Client: What is the target, and where is its site?

Consultant: It is a bacterial helix-turn-helix protein. The site spans its N-terminal stretch and several helices, mixing hydrophobic and charged residues. Every structure and outcome here is computed, not measured.

Client: The target sequence is: MPAKIEIDPYILDTLMRDLVGHDHRPSAYLVYLALVADAVNGRSTLSHAELAGRTGLSKRAVQDALRHLAGRGLVIVTRTHRTEPAVVEPRFPWRERRGTSAG

The starting design, a 77-residue minibinder, is: HTIEAFFKILASFIFDLFKASSRKERERVFKKAEEAFNSFLSNIRSAGLASEEMIEYYEDFFRRVYDGFKRYYLENS

Computed backbone of the complex, before any changes:
Amino acid sequence: MPAKIEIDPYILDTLMRDLVGHDHRPSAYLVYLALVADAVNGRSTLSHAELAGRTGLSKRAVQDALRHLAGRGLVIVTRTHRTEPAVVEPRFPWRERRGTSAG
Amino acid sequence: HTIEAFFKILASFIFDLFKASSRKERERVFKKAEEAFNSFLSNIRSAGLASEEMIEYYEDFFRRVYDGFKRYYLENS
């Protein structure tokens, strides 16, 4: 069974306005949506190639999108080993408060 | 993969709206996106590629995106 994802209204209202309207980065917004939809236990293991295939973007555009999202604090990208896929954790900074993220 | 086809519909919708420069163009993009999504649902139903639960998920996701984009691109022009 696929995990049901609740689409936070912030993503569809405020974040869309921010990434697409203010930043002029529709590709970053699309990649963020794909990662949120794929994440299991808060993490996505989609490769750059899988993200590219899923979104219709080039691999370069996916790389640029992820760099932008990381710079905005919207994802954390972790690679522990070259032979393993990178792990991308979508972040929700509008929810975060000081002192509770260590858990 | 049905999720790939779904996201390609979202991608076209997002990029077409980003490129549209008039209300008439935006209205056309909304219509095109809705038609593409309805075709997608029809195809995956007839091919047995998704459970009813997944179909409801796609419908809810698309409707929320559609309404949110409409608020930003059509109602604030």

What does the binder mutation Phe18→Ile do?

Consultant: It is predicted to weaken binding greatly. Phe18, in the binder's first helix, lies against target Val20, His24 and Pro26. With isoleucine the complex cannot be modelled reliably, so the cause is uncertain, though a branched side chain may fit poorly where a flat ring sat.

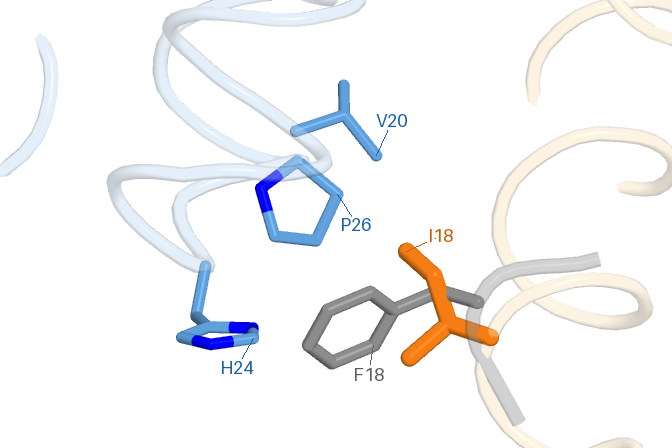
Phe18→Ile beside target Val20, His24 and Pro26, with the old side chain gray, the new one orange and target residues blue. The close-ups each come from a single predicted structure, whose polar contacts are dashed; the text goes by what most predictions agree on, which may be fewer bonds.

Client: What about Asn76→Glu?

Consultant: This is a better predicted binder and becomes the best design so far. Neither residue holds a steady target contact from this C-terminal loop, so the contacts leave the gain unexplained.

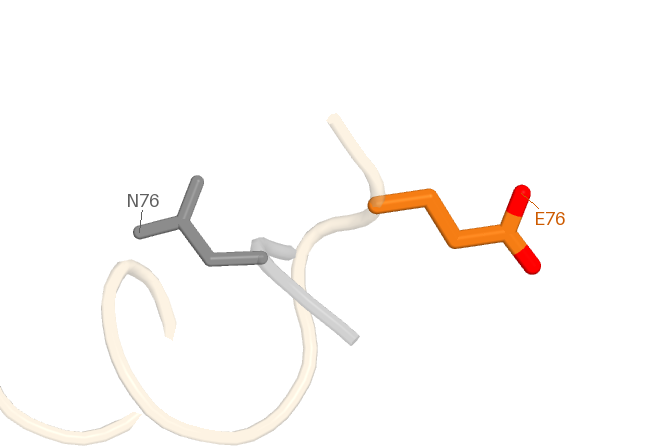
Asn76→Glu, with the old binder overlaid on the new pose and no target residue close enough to draw.

Client: And Glu4→Asn on top of that?

Consultant: The predicted effect is strongly positive, and Asn4 is kept. Glutamate in the first helix only rests against target Arg54, whereas asparagine also hydrogen-bonds to it, perhaps because the shorter amide is better placed. Binder Phe69 also gains contact with target Leu12.

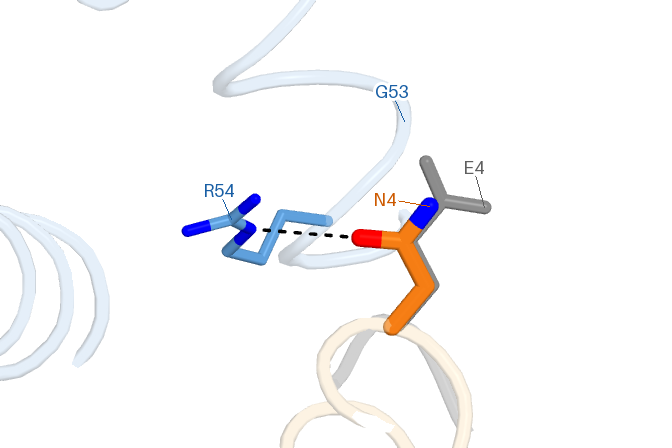
Glu4→Asn with target Gly53 and Arg54.

Client: How does Arg64→Gln fare?

Consultant: It is predicted to strengthen binding and carries forward. Arg64, in the third helix, only grazes target Ile5, Ile7 and Leu12. Glutamine lies against Ile7 and hydrogen-bonds to the backbone of Ile5 and Ile7, a natural role for an amide that both donates and accepts. Binder Val65 also reaches target Leu12.

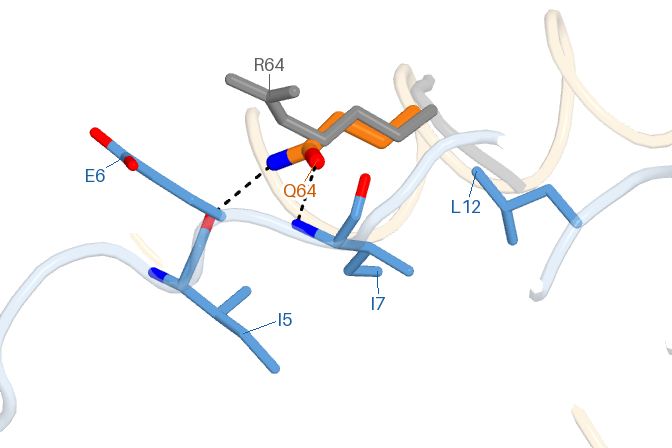
Arg64→Gln with target Ile5, Glu6, Ile7 and Leu12.

Client: What happens with Asn43→Arg?

Consultant: It is predicted to be neutral and is not kept. Neither side chain engages the target steadily from the second helix, and binder Val65 losing target Leu12 has no evident cost.

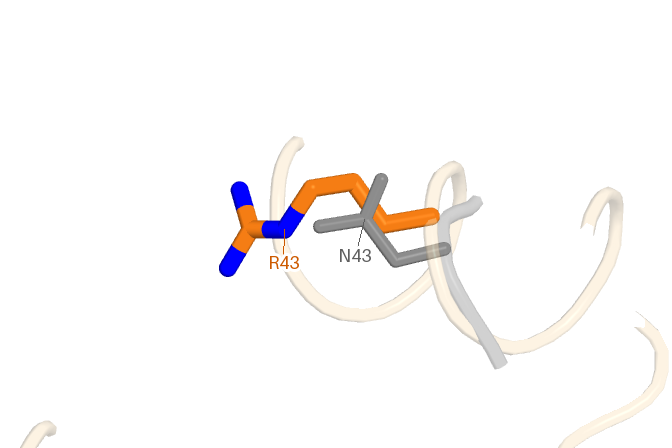
Asn43→Arg, with no target residue near enough to draw.

Client: Suppose one step combines Phe15→His, Phe18→His and Phe69→Leu.

Consultant: That is a far poorer predicted binder. In the first helix, His15 keeps target Pro26 but loses Ser27 and Leu57, while His18 loses target Val20. In the third, Leu69 keeps target Met16 but loses Leu12 and Tyr29. Hydrophobic contact shrinks, but this step cannot single out a cause.

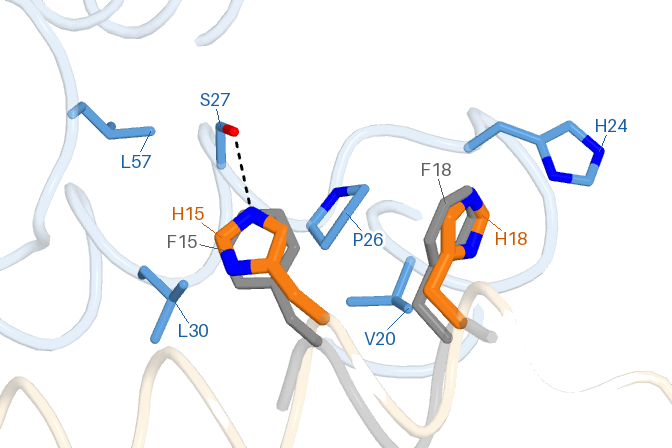
Phe15→His and Phe18→His with target Val20, His24, Pro26, Ser27, Leu30 and Leu57.

Client: And Phe69→Leu alone?

Consultant: It scores level with the best design so far, so Phe69 stays. Leucine again keeps only target Met16, and binder Ile14 and Phe61 shed some contacts. Meanwhile binder Gln64 reaches target Leu12 and binder Glu76 forms a salt bridge with target Arg17, possibly compensating.

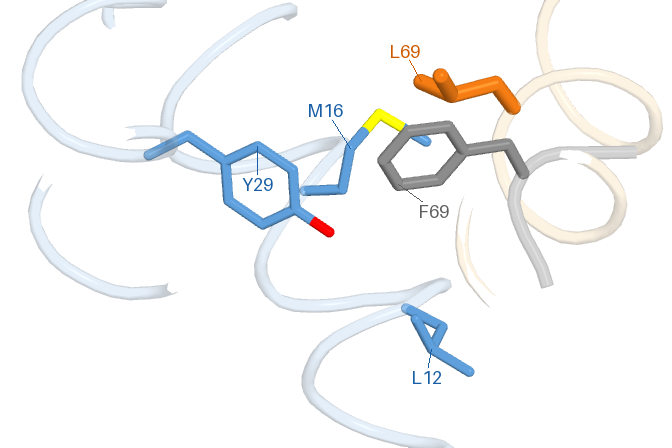
Phe69→Leu with target Leu12, Met16 and Tyr29.

Client: What about Phe15→His with Met54→Glu and Tyr57→Gly?

Consultant: The predicted effect is negative, and none is kept. His15 again retains only target Pro26. In the third helix, Glu54 meets target Met1 where methionine met Pro2, and Gly57 gives up tyrosine's contacts with target Pro2, Ala3 and Ile5. Binder Phe6, Tyr58 and Phe61 pick up target Met1, but binder Asn4 loses its hydrogen bond. The mutations' separate effects are unclear.

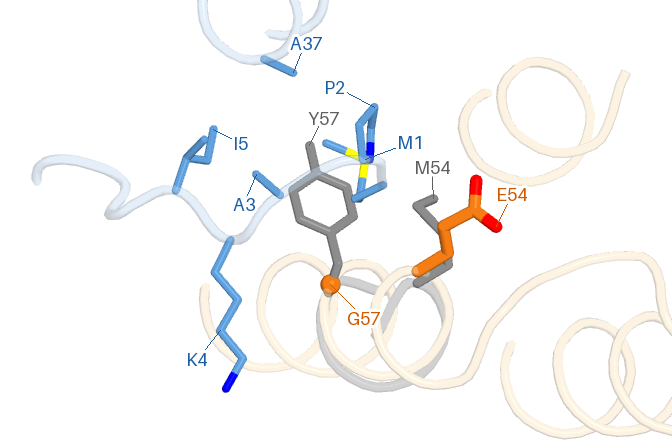
Tyr57→Gly and Met54→Glu with target Met1, Pro2, Ala3, Lys4, Ile5 and Ala37.

Client: What does Gly68→Ala do?

Consultant: Predicted binding is essentially unchanged, so Gly68 stays. The added methyl in the third helix firms up a faint contact with target Leu12, and the Glu76 salt bridge appears. However, binder Val65 loses Leu12 and binder Ile14 loses target Met16 and Leu30, so the changes may cancel.

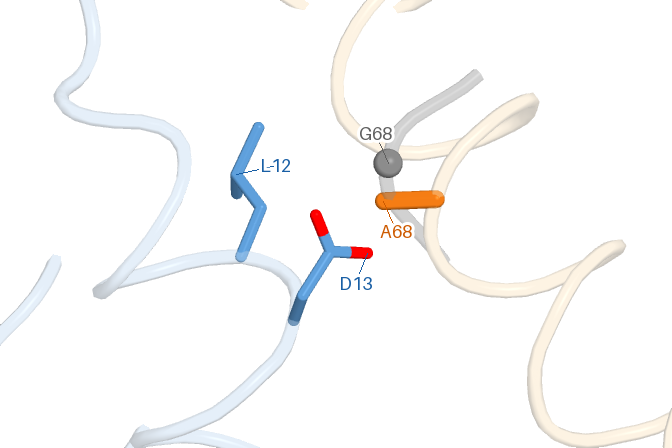
Gly68→Ala with target Leu12 and Asp13.

Client: And Ala11→Gly?

Consultant: It is predicted to be neutral and is set aside. Alanine in the first helix touches target Leu30, which glycine hardly reaches, suggesting that this methyl contributes little.

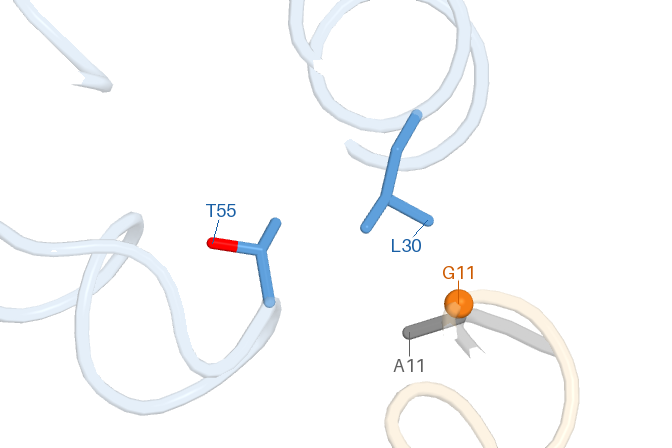
Ala11→Gly with target Leu30 and Thr55.

Client: How does Phe15→His do by itself?

Consultant: It is predicted to be strongly deleterious. Histidine keeps target Pro26 but loses Ser27 and Leu57, while binder Asn4 loses its hydrogen bond and binder Phe7 loses target Ala37. The smaller, more polar ring probably fills this largely hydrophobic patch poorly. That could account for the losses in both earlier combinations containing it.

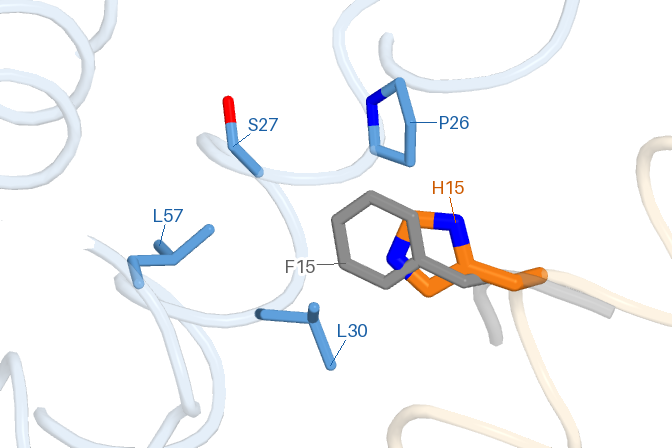
Phe15→His with target Pro26, Ser27, Leu30 and Leu57.

Client: What about Phe18→His, Tyr57→Gly and Asp60→Ser together?

Consultant: They are predicted to strengthen binding, giving a new best design so far. His18 now keeps target Val20, His24 and Pro26, as a flat ring plausibly can. Gly57 only skims the target's N-terminus, but binder Phe61 gains target Met1. Nearby, Ser60 settles against target Lys4, which aspartate scarcely met. No single mutation can take the credit.

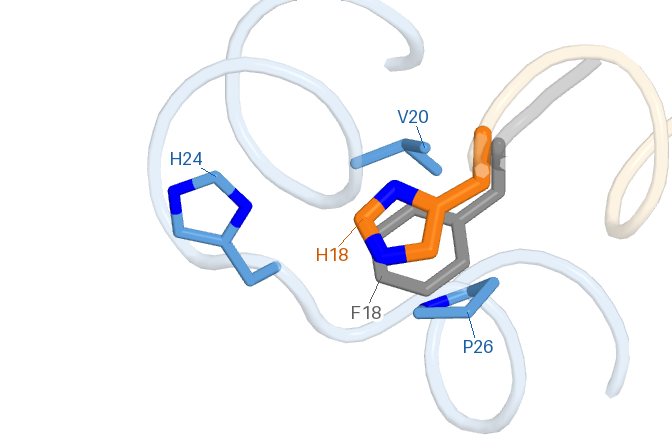
Phe18→His with target Val20, His24 and Pro26.

Client: What does Glu56→Gln do to that design?

Consultant: It scores about the same and is not adopted. Both residues merely brush target Lys4 from the third helix, so the charge seems unimportant.

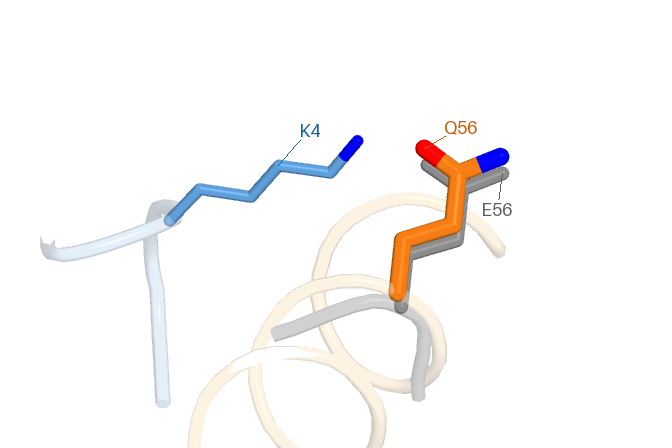
Glu56→Gln with target Lys4.

Client: And Gln64→Glu?

Consultant: This is predicted to weaken binding sharply. Glutamate keeps the contact and backbone hydrogen bond with target Ile7 but loses the bond to Ile5. A carboxylate cannot donate to a backbone carbonyl, and placing its charge among hydrophobic residues is probably costly.

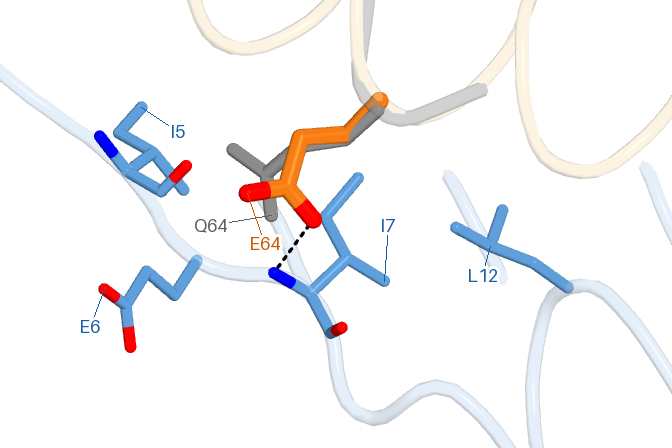
Gln64→Glu with target Ile5, Glu6, Ile7 and Leu12.

Client: What happens with Phe15→Leu, Phe61→Tyr and Arg71→Leu?

Consultant: The combination scores far below the best design so far. Like histidine, Leu15 keeps only target Pro26. In the third helix, Tyr61 retains target Met1, Ile7 and Ala37 but loses Ile5 and Leu33, perhaps because its hydroxyl suits that hydrophobic surface poorly. Leu71 cannot form arginine's salt bridge with target Asp13. Any of these could contribute.

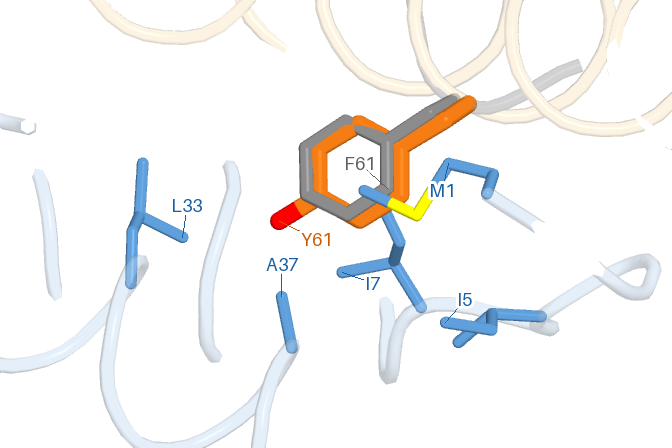
Phe61→Tyr with target Met1, Ile5, Ile7, Leu33 and Ala37.

Client: How about Glu56→Asn?

Consultant: The predicted effect is negligible, so Glu56 stays. A glancing contact with target Lys4 gives way to one with Ala3, again suggesting a peripheral position.

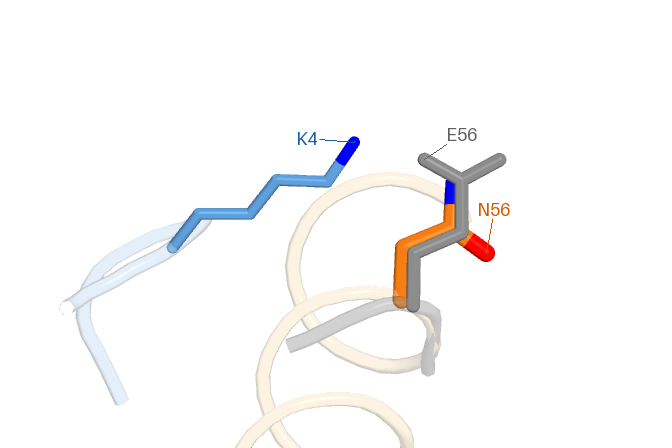
Glu56→Asn with target Lys4.

Client: Which design comes out best overall?

Consultant: The one carrying Glu4→Asn, Phe18→His, Tyr57→Gly, Asp60→Ser, Arg64→Gln and Asn76→Glu. It is a far better predicted binder than the start, with a confidently modelled interface.

Its sequence is: HTINAFFKILASFIFDLHKASSRKERERVFKKAEEAFNSFLSNIRSAGLASEEMIEGYESFFRQVYDGFKRYYLEES

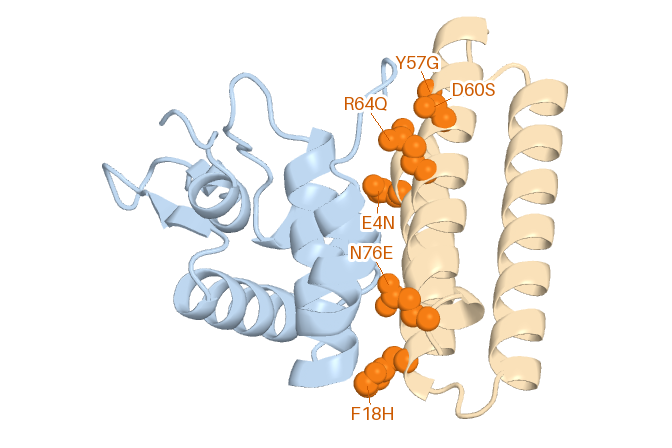
The final complex, with the target pale blue, the binder pale orange and side chains that differ from the start as orange spheres.

Client: So what does this target want from a binder?

Consultant: The predictions favor a hydrophobic face on the first and third helices, supported by well-placed amides. The clearest preferences are binder Phe15 against target Pro26, Ser27 and Leu57, binder Asn4 hydrogen-bonding to target Arg54, and binder Gln64 bonding to the backbone of target Ile5 and Ile7. Position 18 appears to need a flat ring, either phenylalanine or histidine.

Binder Phe7, Ile14, Phe61 and Tyr72 supply further packing, while binder Arg71 and Glu76 pair with target Asp13 and Arg17 in the final model. Of these, only Glu76 is tested alone, and it is favored. Binder positions 11, 43, 56, 68 and 69 tolerate the substitutions tried.

The predictions argue against histidine at binder position 15, isoleucine at 18, glutamate at 4, arginine or especially glutamate at 64, and the combination of Leu15, Tyr61 and Leu71.